# An antibody interface on the CRM domain of maize CFM3

The surface covered by this antibody Fv was largely helical, with an acidic end, a hydrophobic middle and a basic end, bordered by strand and loop residues. It belonged to the CRM domain of the chloroplastic/mitochondrial factor CFM3 from Zea mays.

Target sequence: ETITDEERFMFRKLGLRMKAFLLLGRRGVFDGTIENMHLHWKYRELVKILVKAKSFADVKRIALSLEAESGGILVSVDKVSKGYAIVVFRGKNYRRPSSLR

Starting Fv: VH: QVQLVESGGGVVRPGRSLRLSCAASGFTFSSHGMNWVRQAPGKGLEWVAYISNSGSYKYYRDSVKGRFTISRDDSKNTLYLQMNSLRTEDTAVYYCARQKISYNPEGFLFQLLLVWGLGTTVTVSS VL: DIVMTQSPLSLSVTPGEPASISCRSSQSLLLSDGNTYLDWYLQKPGHSPQLLIYLVSNRFSGVPDRFSGSGSGTEYTLKISRVEAEDVGVYYCMQSVEITLTFGQGTKLEIK

Predicted starting complex, target first:
Amino acid sequence: ETITDEERFMFRKLGLRMKAFLLLGRRGVFDGTIENMHLHWKYRELVKILVKAKSFADVKRIALSLEAESGGILVSVDKVSKGYAIVVFRGKNYRRPSSLR
Amino acid sequence: QVQLVESGGGVVRPGRSLRLSCAASGFTFSSHGMNWVRQAPGKGLEWVAYISNSGSYKYYRDSVKGRFTISRDDSKNTLYLQMNSLRTEDTAVYYCARQKISYNPEGFLFQLLLVWGLGTTVTVSS
Amino acid sequence: DIVMTQSPLSLSVTPGEPASISCRSSQSLLLSDGNTYLDWYLQKPGHSPQLLIYLVSNRFSGVPDRFSGSGSGTEYTLKISRVEAEDVGVYYCMQSVEITLTFGQGTKLEIK
Repeated sequence: ETITDEERFMFRKLGLRMKAFLLLGRRGVFDGTIENMHLHWKYRELVKILVKAKSFADVKRIALSLEAESGGILVSVDKVSKGYAIVVFRGKNYRRPSSLR
Repeated sequence: QVQLVESGGGVVRPGRSLRLSCAASGFTFSSHGMNWVRQAPGKGLEWVAYISNSGSYKYYRDSVKGRFTISRDDSKNTLYLQMNSLRTEDTAVYYCARQKISYNPEGFLFQLLLVWGLGTTVTVSS
Repeated sequence: DIVMTQSPLSLSVTPGEPASISCRSSQSLLLSDGNTYLDWYLQKPGHSPQLLIYLVSNRFSGVPDRFSGSGSGTEYTLKISRVEAEDVGVYYCMQSVEITLTFGQGTKLEIK
């Protein structure tokens, strides 16, 4: 499942105006992160995650891991005033994984 | 030559329906998101709705949600606006406008309404 | 919705003289990516709107350099250094920081 570059831009704007749902430290993805993303996706199509990291390369690695492990679609990774913002879309045909409930 | 031509406007009573069309030519229609923007007589511009280039994502101004439906048929290069439960305040010239989004590694982005049609007039009156 | 307020709503200018149009937004148009999503459009008499300036100060292709934009936060200005007859029409500021786009009321520019 994919989104177009135009759709990515529109979702990015929407996501960047949202309040962050999760804050991740330098360690990145941990046991509860994916479960919390799916909890948020029950009610919202987009999740915004703030990451405190030292480099864009580190944040990109975290973002790709979030995409792969959650089954979502990575929308954007943007530098913001307090670190980096990662926005992930749940997907058009989202179904909550049975393993999470 | 890039061109957008609206049609389907007319005079109707409140509560009735109209379907507007916007015929596109001179560009790859399926590569662009599309907007409807309206302008009431003697008034300014008012955005109405957006549909993504895939057709999968649609957004509406609050005053038309539940009454208007934006859609597209890429095989016909045509954008539509189905307007139900029309009200007098929906009276306006309706434009379709092509959206352009440019994305590069530097984060330079355009959400621009570069190509507009000439508009079609909708009048809702008793 | 973000309310966009323009002033003046009407402007009558002698050819060759400068013109200035103000736009105020009810909220900051700065997104956390560092960009400010404020654009200017011109609707000439009998025509559909055309883009002049995007992201506050960038002239669109083909727009004469007598047009310039500036501002930040909630206050923005479009300036025309020397008004020409072809500049008549209604000028709109527009925010695109939200999905719901909003325009100012318009400023009608006329030649004396």

All structures and binding changes described here were computed from predicted interfaces, not measured. Numbering is sequential along each chain. Binder residues are marked VH or VL, and unmarked residues are the target's.

At the start, VH CDR-H2 met target T4, E6 and E7, CDR-H3 covered F9, and VL lay along R12 to R17. Each mutant was built on and compared with the reference, the best design so far.

## The CDR3 loops and their neighbours

The first mutant combined VH Q99R, K100E and F108Q, and the model rated its interface about as strong as the starting one. VH R99 replaced a hydrogen bond to E6 with a salt bridge and rested against F9. It also approached the positive K13, which lost its hydrogen bond from VH Q111, so gain and cost may have cancelled. VH positions 100 and 108 made no lasting contact before or after. The starting design remained the reference.

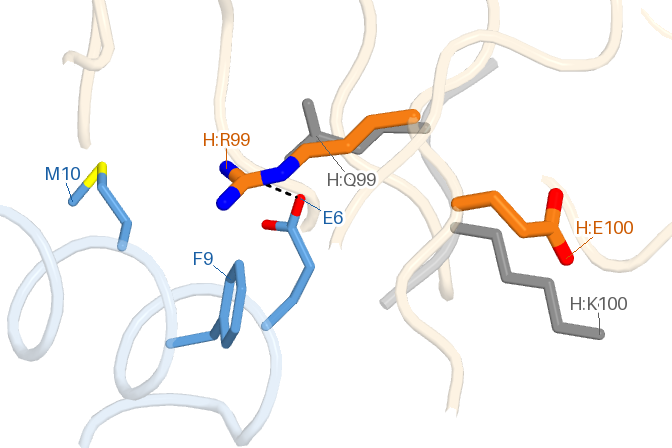
VH Q99R and K100E with target E6, F9 and M10, showing old side chains in gray, new ones in orange and target residues in blue. Each close-up shows one of several predicted models, with close polar atoms joined by dashes; the text goes by what most predictions agree on, which may be fewer bonds.

Under VH S102T with VL L30E and V97A, predicted affinity went down. Of the original residues, only VL V97 steadily touched the target, at R17. Alanine may have given up that packing, but the complex could not be modelled reliably enough to tell. The mutant was dropped.

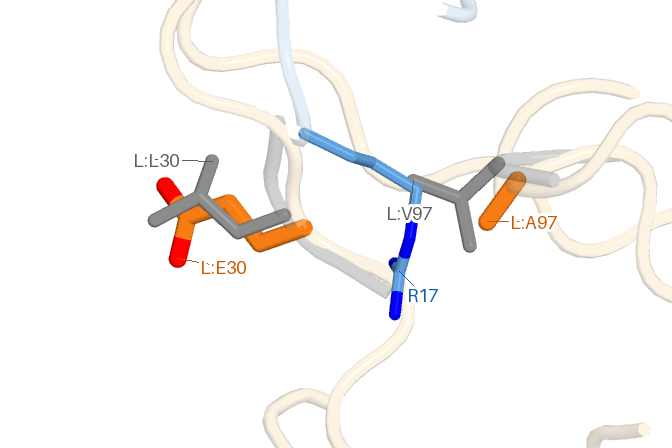
VL V97A and L30E with target R17.

For the VH S54Y and Q99N mutant, expected binding was far weaker than the reference's. VH S54 had hydrogen-bonded to E7, and VH Q99 to E6. Tyrosine might crowd the first site and asparagine fit the second differently, but no dependable structure emerged to test either idea. Neither was kept.

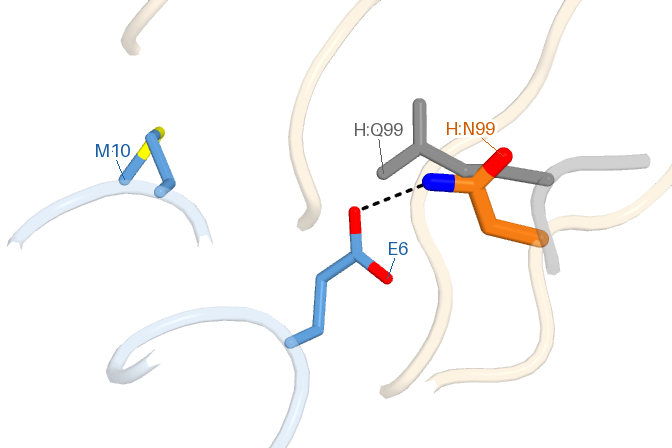
VH Q99N with target E6 and M10.

## CDR-H2 and the surface around target F9

The model indicated that VH N53H, Y57M and Q99N together greatly weakened the interface. VH N53 had hydrogen-bonded to T4 and, through backbone, to E6, while the ring of VH Y57 had lain against E7, F11, F89 and K92. With the VH Q99 bond to E6 also at stake and the mutant's placement uncertain, no single substitution could be blamed. The reference stood.

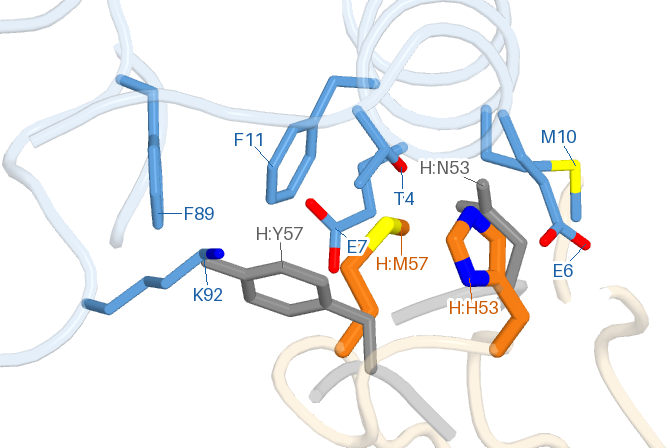
VH Y57M and N53H with target T4, E6, E7, F11, F89 and K92.

With VH N53Y, VH L109Q and VL S32M, computed affinity fell sharply. The original residues had contacted T4 and E6, F9, and V80, respectively. Larger side chains at both ends of the interface may have been hard to accommodate, although the model found no convincing arrangement. All three were discarded.

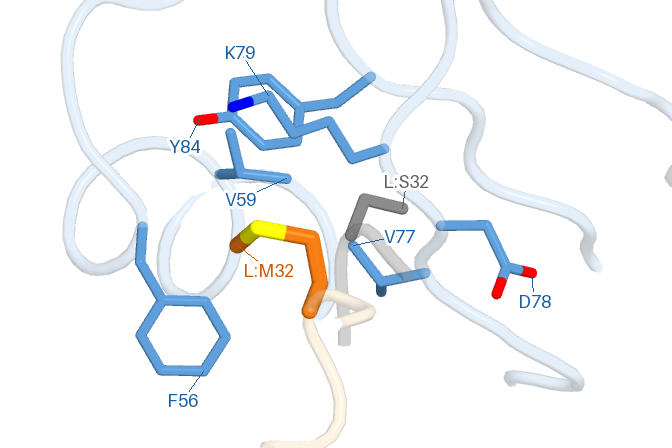
VL S32M with target V77, D78, K79 and Y84, with the old binder laid onto the new pose.

For VH L109S alone, binding was expected to be stronger than the reference's. Serine still touched F9, as leucine had, and elsewhere VL L31 lost contact with K13. A large hydrophobic side chain thus seemed unnecessary here, though the contacts did not explain the gain. This mutant became the reference.

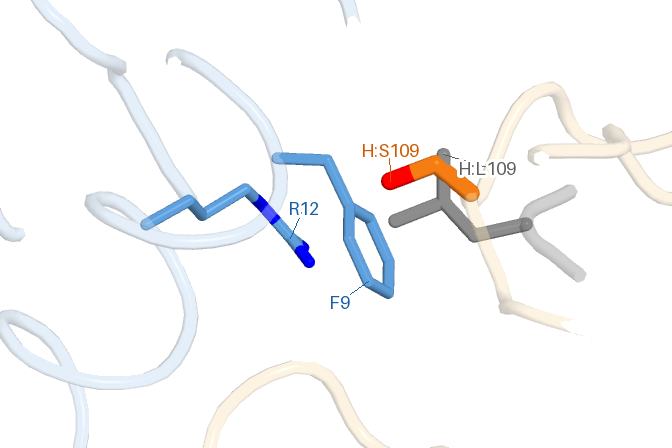
VH L109S with target F9 and R12.

## The helix from target E6 to R17

According to the model, VH H32Y, N53D and Q111A weakened the interface. VH A111 stayed against F9 but could not keep glutamine's hydrogen bond to K13. VH D53 preserved the bond to T4 while bringing negative charge near E7, which lost its contacts with VH S52. VH Y32 gave up histidine's marginal contact with E6. These effects could not be separated, and the set was rejected.

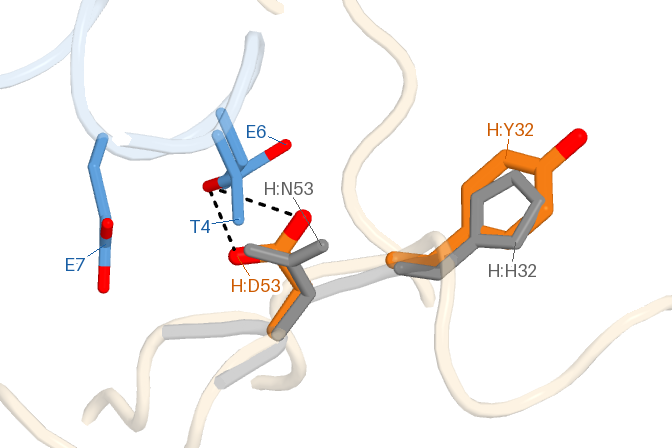
VH N53D and H32Y with target T4, E6 and E7.

Under VH S54Y, VH I101M and VL V97Y, predicted affinity dropped steeply. Previously, VH S54 had bonded to E7, VH I101 had lain against E6 and F9, and VL V97 had grazed K13 and R17. No trustworthy complex was obtained, and the reference was retained. Both mutants carrying VH Y54 had now fared badly, suggesting, without proving, that a ring was too bulky there.

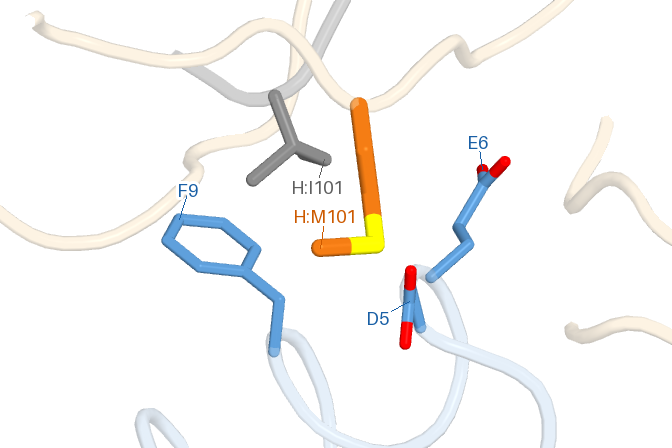
VH I101M with target D5, E6 and F9.

For the mutant with VH N53H, VH S109L and VL L31D, much weaker binding was expected. VH H53 kept the bond to T4, but VH S52 and S54 both lost theirs to E7. VL D31 traded leucine's packing against L16 and R17 for salt bridges to R12 and K13. Those charge pairs apparently could not offset the lost contacts and the reversal of the favourable VH L109S. Nothing was carried forward.

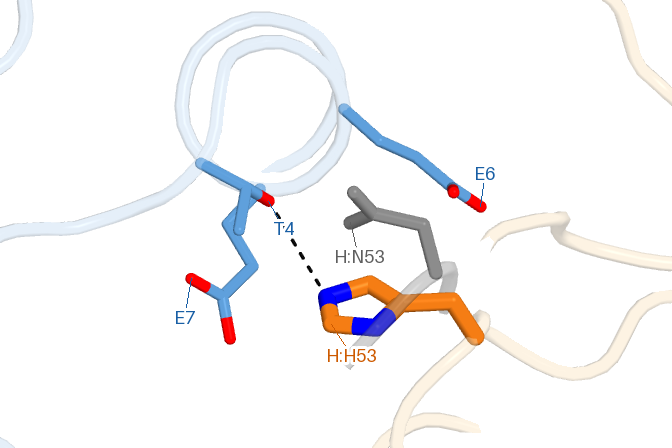
VH N53H with target T4, E6 and E7.

The model judged that VH H32Y, S54T and Q111G severely weakened the interface. The replaced residues had supplied a faint contact with E6, a hydrogen bond to E7, and contacts with F9 and K13, respectively. Without a credible structure the cause remained unclear, and the reference was unchanged.

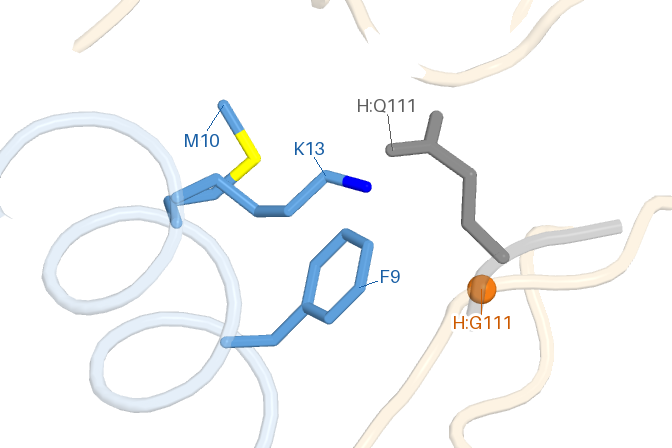
VH Q111G with target F9, M10 and K13.

With VH I101S and VL S96D, modelled affinity declined. VH S101 gained a hydrogen bond to E6 but lost isoleucine's contact with F9, while VL D96 exchanged a backbone hydrogen bond to K13 for a salt bridge. VH Y50 also left M10, and VH S52 left E7. Polar groups must shed water to pair, so the new bonds may not have repaid the lost packing. Both substitutions were set aside.

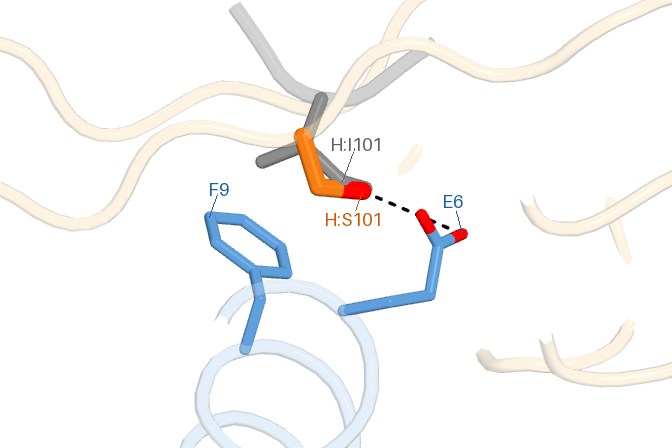
VH I101S with target E6 and F9.

## The CDR-H2 and VL edges

For VH N53D and S56D with VL V97I, expected binding was stronger than the reference's. VH D56 turned a hydrogen bond to K92 into a salt bridge, and VL I97 settled against R17, which valine had only brushed. VH D53 kept the bond to T4. The gains plausibly outweighed having both aspartates near E7 and losing its contacts with VH S52. All three entered the reference.

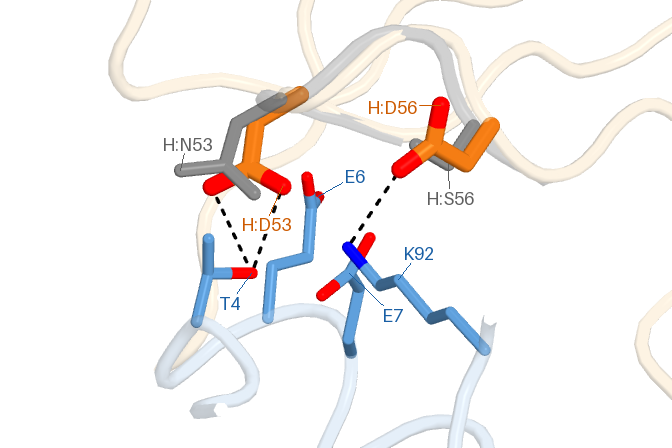
VH N53D and S56D with target T4, E6, E7 and K92.

Under VH S54T and VL S32I, predicted affinity rose slightly. VH T54 retained the hydrogen bond to E7 and added packing there, although VH Y57 lost contact with that glutamate. VL I32 reached L16 and K48 as well as V80, serine's only partner, as might be expected of a larger nonpolar side chain on a partly hydrophobic patch. The pair was carried forward.

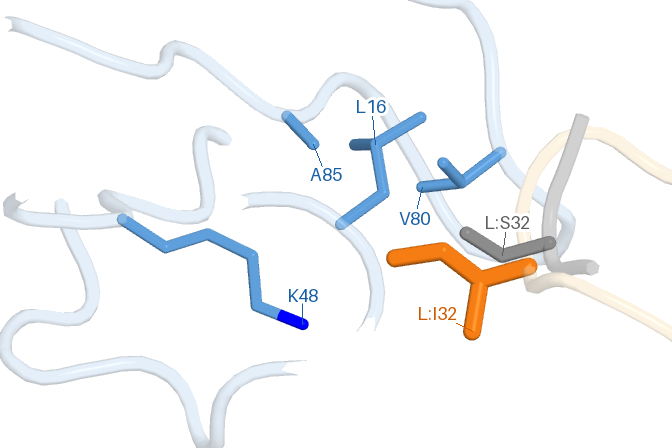
VL S32I with target L16, K48, V80 and A85.

## CDR-H3 over target E6 and F9

The model found that VH Q99R, F108Q and Q111G strengthened the interface. VH R99 replaced the hydrogen bond to E6 with a salt bridge and lay against F9. VH Q108 met R12, which phenylalanine had scarcely reached, while VH G111 lost the bond to K13 and most contact with F9. Elsewhere, VH Y57 gained a hydrogen bond to E45.

VH Q99R and F108Q had brought no net predicted gain in the first mutant. Glycine may have made room for arginine this time, but the two designs differed at other positions too. This mutant became the reference.

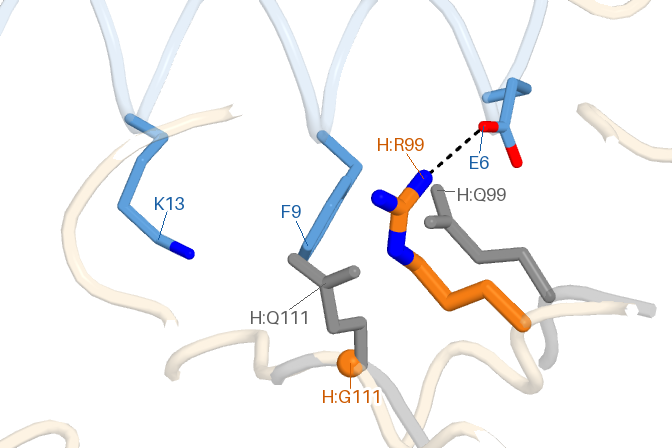
VH Q99R and Q111G with target E6, F9 and K13.

For VH R99W, binding was expected to be on par with the reference's. Tryptophan lost the salt bridge and only skimmed E6 and F9. Contacts formed between VH Y50 and M10 and between VL D33 and R12, while VH S109 left F9 and VL Y37 left K13. The salt bridge therefore seemed dispensable, perhaps because the surrounding packing adjusted. The reference kept arginine.

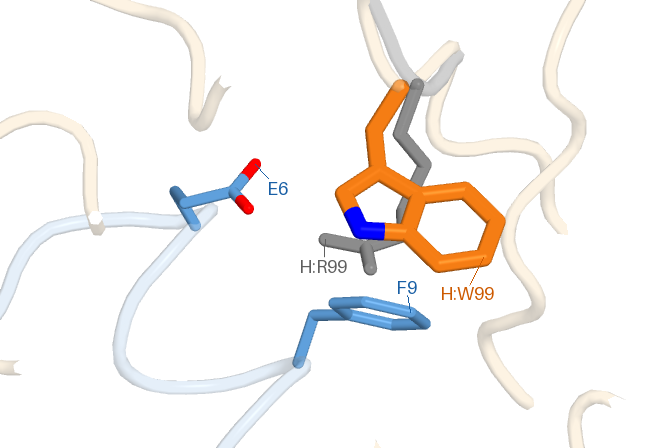
VH R99W with target E6 and F9.

## The whole interface

The best design carried VH N53D, S54T, S56D, Q99R, F108Q, L109S and Q111G, with VL S32I and V97I. Its interface was modelled with confidence, and its predicted binding was far stronger than that of the starting Fv.

Final Fv: VH: QVQLVESGGGVVRPGRSLRLSCAASGFTFSSHGMNWVRQAPGKGLEWVAYISDTGDYKYYRDSVKGRFTISRDDSKNTLYLQMNSLRTEDTAVYYCARRKISYNPEGQSFGLLLVWGLGTTVTVSS VL: DIVMTQSPLSLSVTPGEPASISCRSSQSLLLIDGNTYLDWYLQKPGHSPQLLIYLVSNRFSGVPDRFSGSGSGTEYTLKISRVEAEDVGVYYCMQSIEITLTFGQGTKLEIK

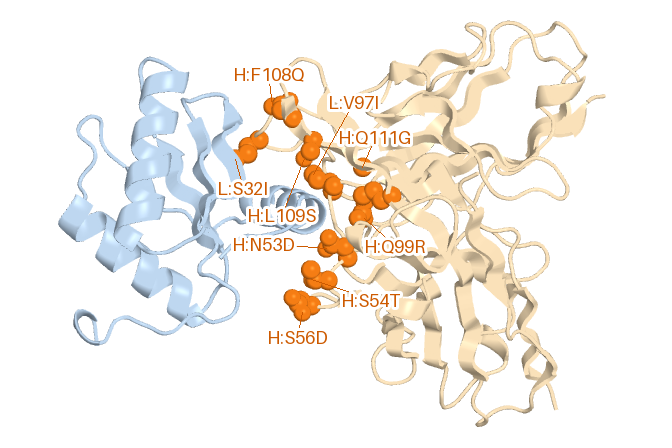
The final complex, with the target in pale blue, the binder in pale orange and side chains that differ from the start as orange spheres.

At the acidic end, the predictions favoured compact hydrogen-bonding residues at VH 53 and 54, facing T4 and E7, and an aspartate at VH 56 beside K92. VH G33, Y50 and R99 held E6, although tryptophan served about equally at VH 99. In the middle, they favoured keeping hydrophobic cover from VH I101 on F9, VH Y57 on M10 and F11, and VL I99 on M10 and L14. Small residues suited VH 109 and, alongside VH R99 and Q108, VH 111. At the basic end, acidic VL D33 and E98 paired with R12 and R17, while aliphatic VL L31, I32 and I97 covered L16, V80 and R17.

The predictions disfavoured combinations that put rings at VH 53 or 54, placed asparagine at VH 99, or traded packing at VH 101 or VL 31 for polar contacts. Only VH L109S was isolated as a predicted gain. VH N53D, S54T and Q111G each appeared in both better and worse mutants, so their value could be judged only together with the substitutions around them.